# Designing a minibinder for a PilZ domain protein

A tryptophan sits in a short helix near the end of our target, a PilZ domain-containing protein from Desulfobulbales. Its broad ring offers a surface for aromatic, aliphatic and positively charged side chains alike. The structures and binding effects here are a model's informed guesses, and none has been measured.

Target sequence: MEKRTHPRIPLKDLSVDASDGVGFFHGDVVDASRFGVCLTDFPKKLDVHVKKITVVINGRGKNFKMYVKPRWYSIDGLNTSIGAEIMNPSWDWTEFIMNFEPKSDNDVWDAAR

Starting binder: SNAAVIAALKSFINDLQETGDLKGTWAKYRDLMLREIPGATDPETLSMARRFFRDEKALAEAQ

Here is the predicted structure of the unmutated complex.
């Protein structure tokens, strides 16, 4: 996957329920971008080597169901953190993240033909 | 229509995520997005779609 330069936004008050296909685990969102998430506080039992994790992110009056592809993981004592790519992101997710991104001073529509 | 705008943007996002080819995906969907965005009647949808288009144009042209 070509690395994009979309900003990573620290996010609070978002929890996540994740499945590795075998178990169900609860954690939290650390940060996110339009195409990626950083998740934390999973127990070691979560299988970080699967190709796809199903996640449901809840908070701020929102609910997002998505599939994520793990790209890295870190184990810190009792907790697992995962950096993942979002597979097939929804427009709802994109809109949600864009509301937290720094806005440009130039918001005039310049149609390029 | 608002739905048509969202559908166009979603198609771009999904192809981009599947292929990882920003220039190619931009070339494929640029005209569709440019055609549909002015048809949005919801001001929030229109504003967000315009901002999305501008962002992806800048990224695609920088490669």
């Amino acid at each position: 996957m070509e690395k994009r330069t979309h900003p990573r936004i620290p996010l609070k008050d978002l929890s996540v329920d994740a499945s590795d296909g075998v178990g169900f685990f609860h954690g939290d969102v650390v940060d996110a971008s339009r195409f990626g998430v950083c998740l934390t506080d999973f127990p070691k039992k979560l299988d970080v080597h699967v190709k796809k994790i199903t996640v449901v992110i809840n908070g701020r009056g929102k609910n997002f169901k998505m599939y994520v592809k793990p790209r890295w993981y870190s184990i810190d004592g009792l907790n697992t953190s995962i950096g993942a790519e979002i597979m097939n992101p929804s427009w709802d997710w994109t809109e949600f993240i864009m509301n937290f991104e720094p806005k440009s001073d130039n918001d005039v529509w310049d149609a390029a033909r | 229509s608002n739905a048509a705008v969202i559908a166009a943007l979603k198609s771009f996002i999904n192809d981009l995520q599947e292929t990882g080819d920003l220039k190619g995906t931009w070339a494929k969907y640029r005209d569709l997005m440019l055609r549909e965005i002015p048809g949005a009647t919801d001001p929030e949808t229109l504003s967000m779609a315009r901002r999305f288009f501008r962002d992806e144009k800048a990224l695609a042209e920088a490669q």

The model cannot place this 63-residue helical binder on the target with confidence. Each step mutates the template, meaning the best design so far, and is compared with it. Mutated positions always belong to the binder.

## P38A

What does P38A do to the predicted strength of the complex? It strengthens it, and the variant becomes the template. The binder now has a defined placement, although A38, in helix 2, makes no lasting target contact. Proline lacks a backbone NH and restricts helical geometry, so alanine may help indirectly through the fold.

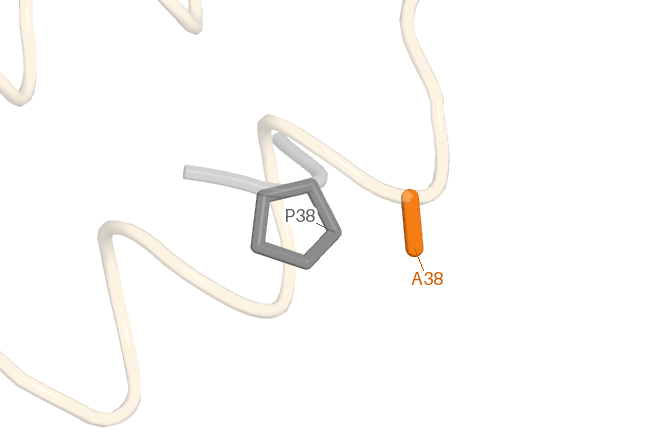
P38A, with the old side chain gray and the new one orange; target residues would be blue, but none is near enough to draw. Throughout, dashed lines are the polar contacts of just the one model drawn; a bond that most other predictions lack is treated as absent in the text.

## S47T + R50L + D55N

How does S47T + R50L + D55N affect predicted binding strength? It falls sharply, and the placement becomes uncertain. In the template's helix 3, S47 grazes target K103 and N106, R50 rests against the target's tryptophan W109, and D55 touches target H6 and forms a salt bridge with target R34. Removing two charges may matter, but the mutations cannot be judged separately.

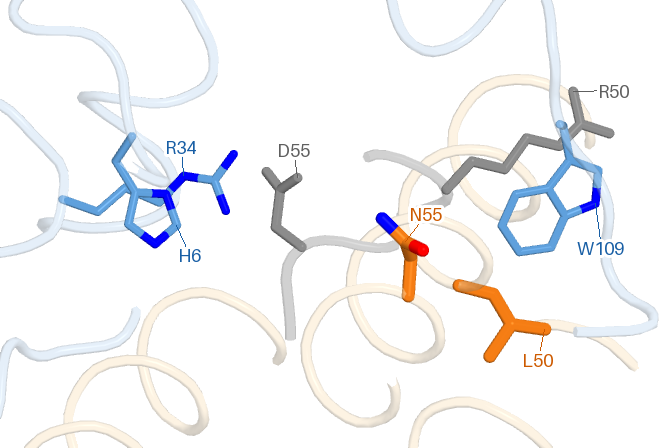
D55N and R50L overlaid on the template's pose, with target H6, R34 and W109.

## L9Y + Q17E + R50W

True or false: would L9Y + Q17E + R50W favor binding? False; it is predicted to disfavor it strongly, leaving no reliable docking. In helix 1, L9 lies against target W91, and Q17 hydrogen-bonds to the backbone of target N88 and P89. Glutamate cannot donate hydrogen bonds as glutamine does, and the two new rings may crowd the target's tryptophans. Any of these could be responsible.

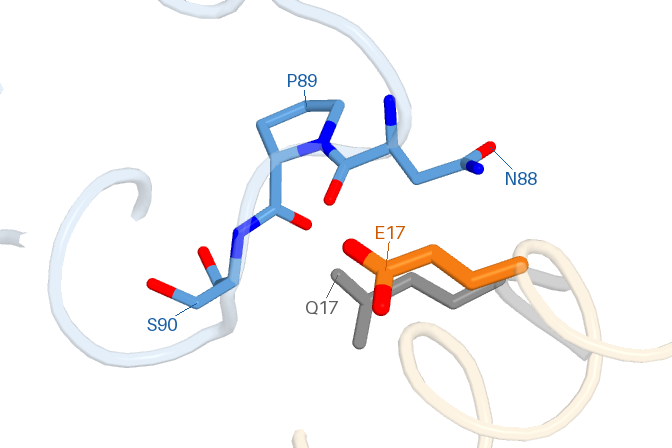
Q17E overlaid on the template's pose, with target N88, P89 and S90.

## R50E + R51I + E56D

Does R50E + R51I + E56D leave binding intact? No, predicted binding is badly impaired and the placement is unsettled. Though near the like charge of target R34, binder R51 contacts target M98 and K103 and forms a salt bridge with E101, which isoleucine cannot do. The charge facing target W109 also reverses. E56 only brushes target F35, making it a less obvious suspect.

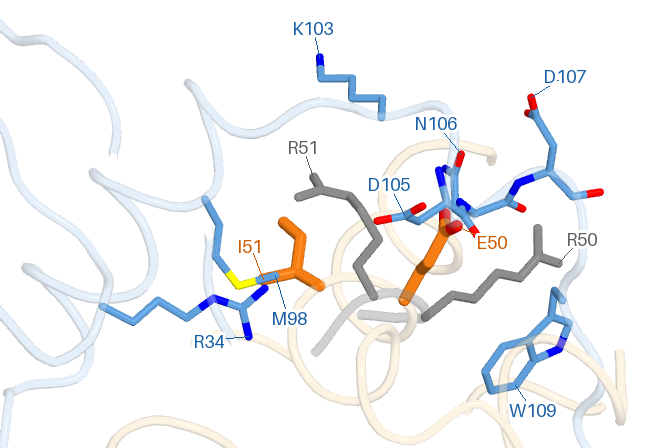
R51I and R50E overlaid on the template's pose, with target residues including R34, M98, K103 and W109.

## M48Y

What does M48Y do to the modelled complex? It weakens it greatly, and the docking becomes doubtful. M48 reaches from helix 3 to target W91, E95 and M98. A flexible methionine can follow this surface where a rigid ring probably cannot.

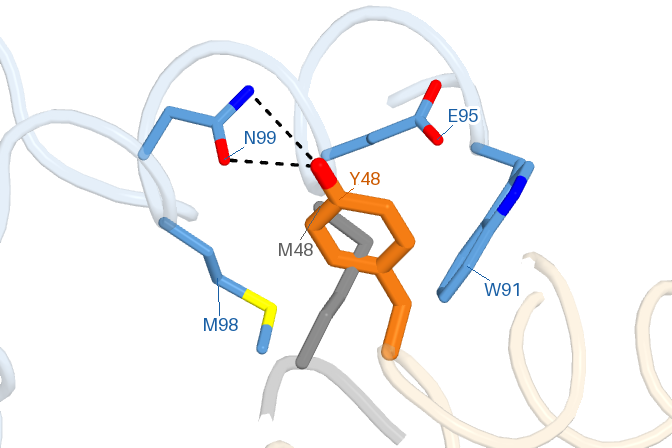
M48Y with target W91, E95, M98 and N99.

## R50K

How does R50K affect predicted binding strength? It stays about the same, so the template is unchanged. Lysine lies against target W109 as arginine did, and binder K57 gains a hydrogen bond to the backbone of target A112. Either long, positive side chain seems to suit the ring.

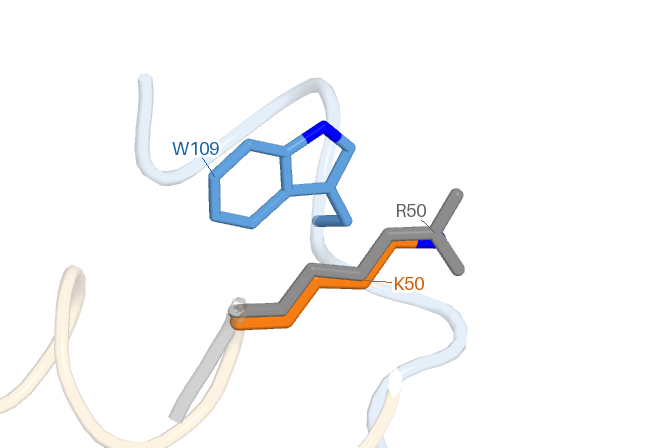
R50K beside target W109.

## R50M

True or false: would R50M favor binding? False; the prediction is far worse, with no dependable placement. Methionine has similar reach but no charge. Since lysine is tolerated, this suggests a need for positive charge, perhaps for a cation–π interaction with target W109.

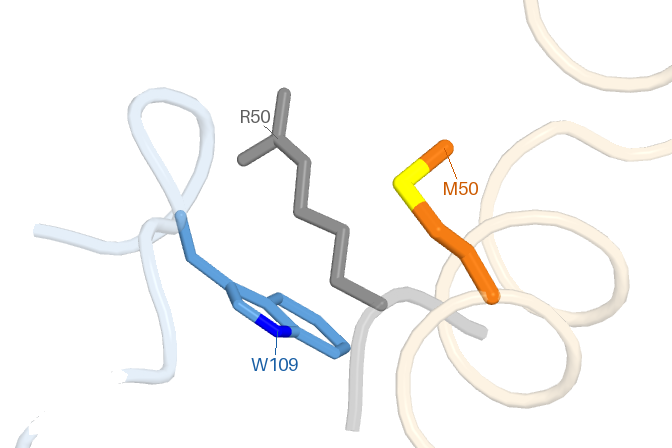
R50M beside target W109.

## L59F

Does L59F leave binding intact? No, it severely impairs predicted binding and leaves the docking unclear. L59, late in helix 3, touches target F35. Pairing two aromatic rings sounds attractive, but a broad, stiff side chain may not fit here.

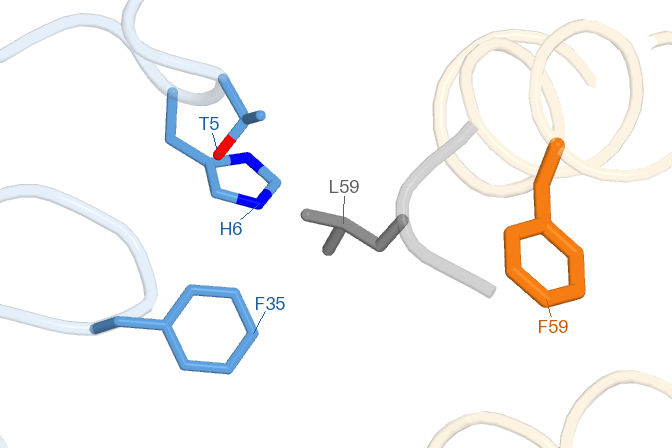
L59F overlaid on the template's pose, with target T5, H6 and F35.

## K10I + S47L + R51L

What does K10I + S47L + R51L do to the predicted complex? It weakens it drastically, and the binder has no clear position. K10, in helix 1, lies along target W91, while S47 and R51 sit by target K103. All three become hydrophobic, which rules out the salt bridge to target E101, though no mutation can be singled out.

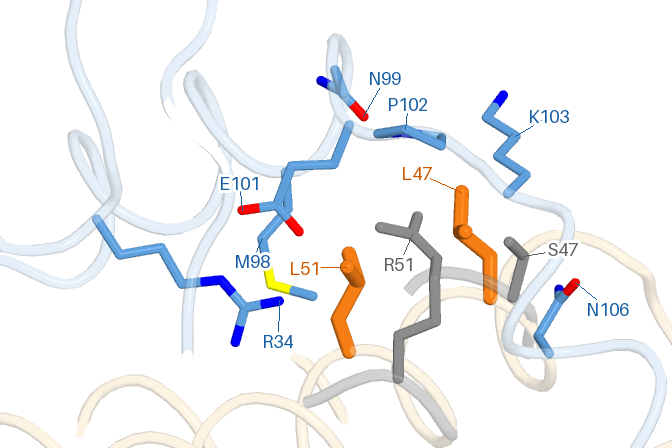
R51L and S47L overlaid on the template's pose, with target residues including M98, E101, K103 and N106.

## R51K + D55N + E56N

How does R51K + D55N + E56N affect expected binding strength? It drops steeply, along with confidence in the placement. Position 51 stays positive, but lysine may not reproduce arginine's contacts around target E101. Helix 3 also loses two acids, including the partner of target R34, so these conservative-looking changes may add up.

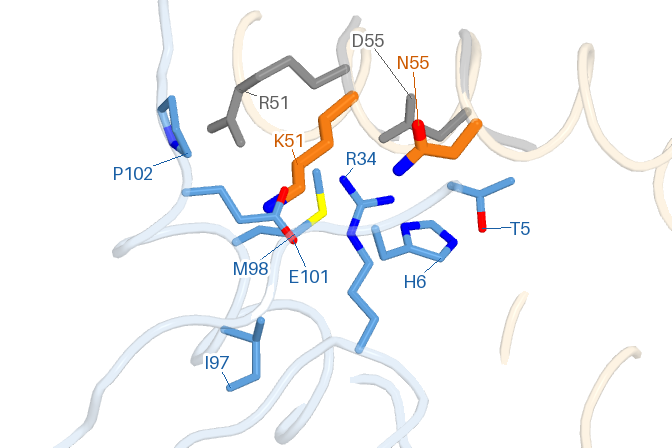
R51K and D55N overlaid on the template's pose, with target residues including H6, R34, M98 and E101.

## R30M

True or false: would R30M favor binding? False; predicted binding suffers greatly and the docking is uncertain. R30, in helix 2, hydrogen-bonds to the backbone of R113, the target's last residue. Methionine's side chain cannot donate that bond.

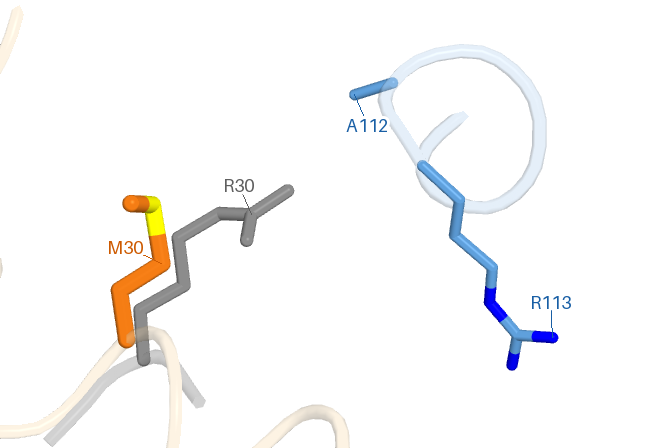
R30M with target A112 and R113.

## R30S

Does R30S leave binding intact? No, modelled binding is much poorer, with no settled position. Serine can donate a hydrogen bond, but is probably too short to reach target R113.

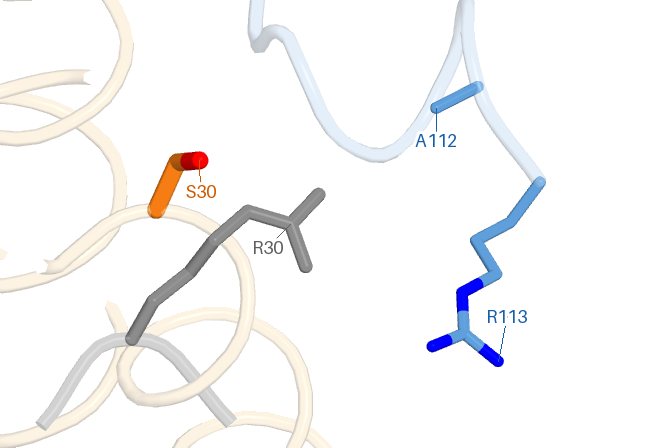
R30S with target A112 and R113.

## I37L

What does I37L do to the predicted complex? It weakens it sharply, and the placement becomes unreliable. I37, in helix 2, presses against target W109. Leucine has the same size but branches farther out, so exact shape appears to matter.

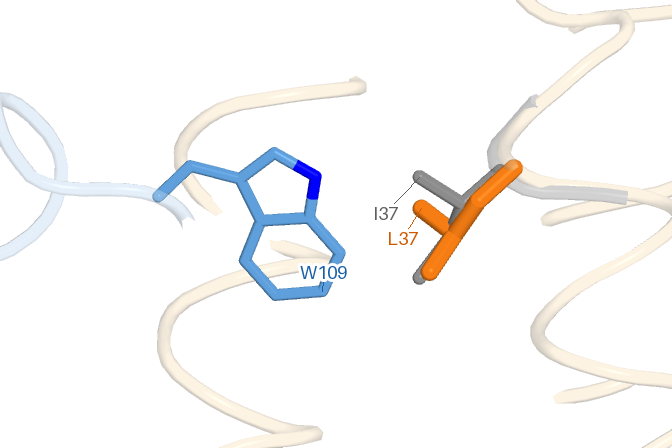
I37L overlaid on the template's pose, beside target W109.

## I6T

How does I6T affect predicted binding strength? It decreases greatly, and the model cannot settle on a docking. I6, in helix 1, contacts target W91. Threonine is smaller and polar, and likely covers that ring less well.

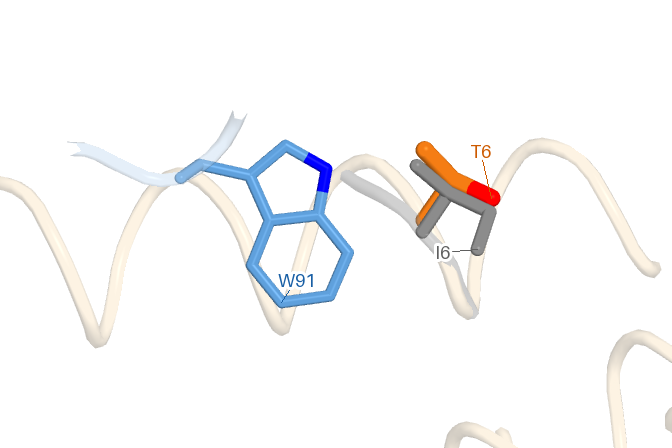
I6T overlaid on the template's pose, beside target W91.

## D55G

True or false: would D55G favor binding? False; it is expected to disfavor it strongly, leaving the placement in doubt. Glycine removes the side chain that meets target H6 and R34. This points to the salt bridge, although glycine may also loosen helix 3.

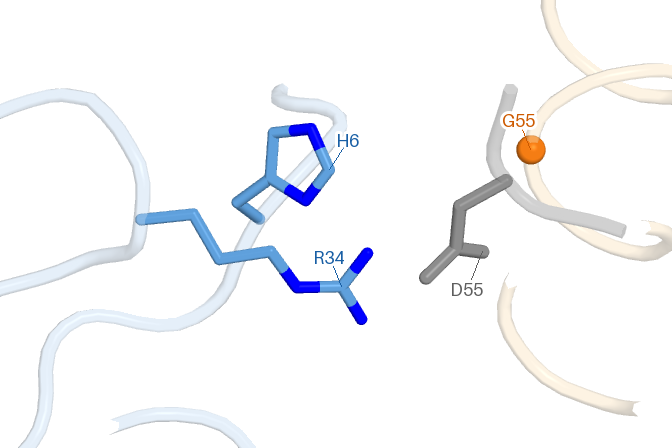
D55G overlaid on the template's pose, with target H6 and R34.

## R30D

Does R30D leave binding intact? No, the prediction is far worse and the binder's position is unresolved. Aspartate is short and negative. Like methionine and serine, it lacks arginine's combination of reach and hydrogen-bond donors, which plausibly secures target R113 in this template.

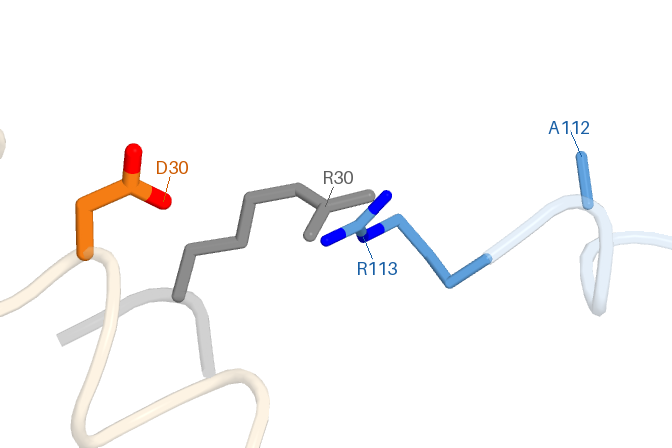
R30D with target A112 and R113.

## F53Y

What does F53Y do to the predicted complex? It strengthens it, and this variant becomes the template. Tyrosine keeps the aromatic contact from helix 3 to target W109 and adds a hydroxyl. Binder K57 gains a hydrogen bond to the backbone of target A112, but it did so with R50K too, without benefit, so the contacts do not fully explain the gain.

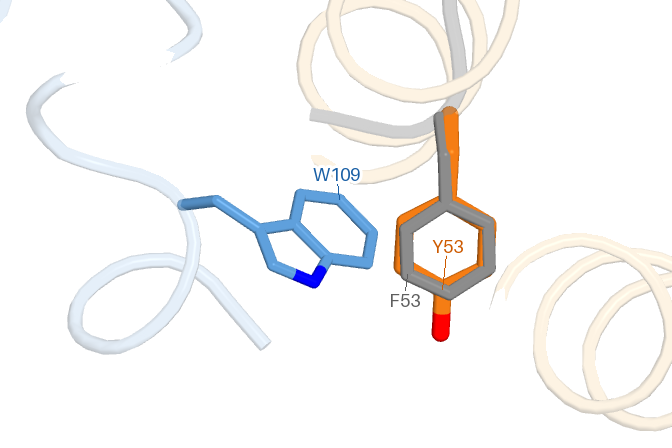
F53Y beside target W109.

## L9M + R50K + L59R

How does L9M + R50K + L59R affect predicted binding strength? It rises greatly, and all three mutations are kept. The new residues retain their target partners: W91 for M9, W109 for K50 and F35 for R59. Elsewhere, binder R51 gains a hydrogen bond to the backbone of target M98, binder M48 and F52 lose contact with target W91, and binder R54 nears the like-charged target R34.

Flexible side chains may let the interface settle, and arginine could suit the ring of target F35. R50K alone was neutral on the earlier template, but no single mutation can take the credit here.

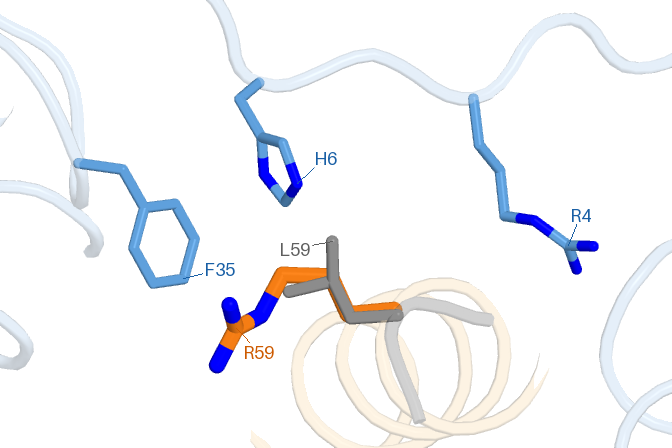
L59R with target R4, H6 and F35.

## What this target wants from a binder

The best design carries L9M, P38A, R50K, F53Y and L59R. It has a confidently modelled interface and is predicted to bind far better than the start.

Final binder: SNAAVIAAMKSFINDLQETGDLKGTWAKYRDLMLREIAGATDPETLSMAKRFYRDEKARAEAQ

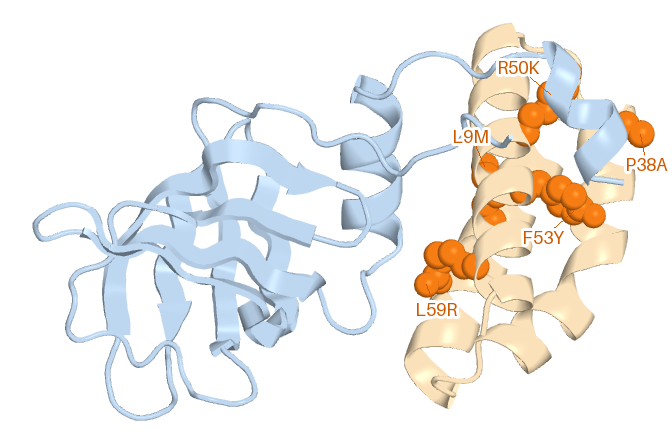
The final complex, with the target pale blue, the binder pale orange and side chains that differ from the start as orange spheres.

The predictions favor covering both target tryptophans. W91 meets binder M9, K10 and I13, with binder Q17 hydrogen-bonding to the backbone of target N88 nearby. W109 takes aliphatic side chains at binder positions 34 and 37, a long positive one at 50 and an aromatic one, preferably tyrosine, at 53. Binder M48 and F52 provide hydrophobic cover for target M98.

The modelled interface also favors complementary charges: binder E44 with target K103, binder R51 with target E101, and binder D55 with target R34. Binder R59 supplies a long, flexible partner for target F35.

The predictions argue against proline at 38, aromatic rings at 48 or 59, leucine at 37, threonine at 6, and losing the charge at 50 or 55. They also favor keeping R30, although neither it nor I6 shows a target contact in the final model.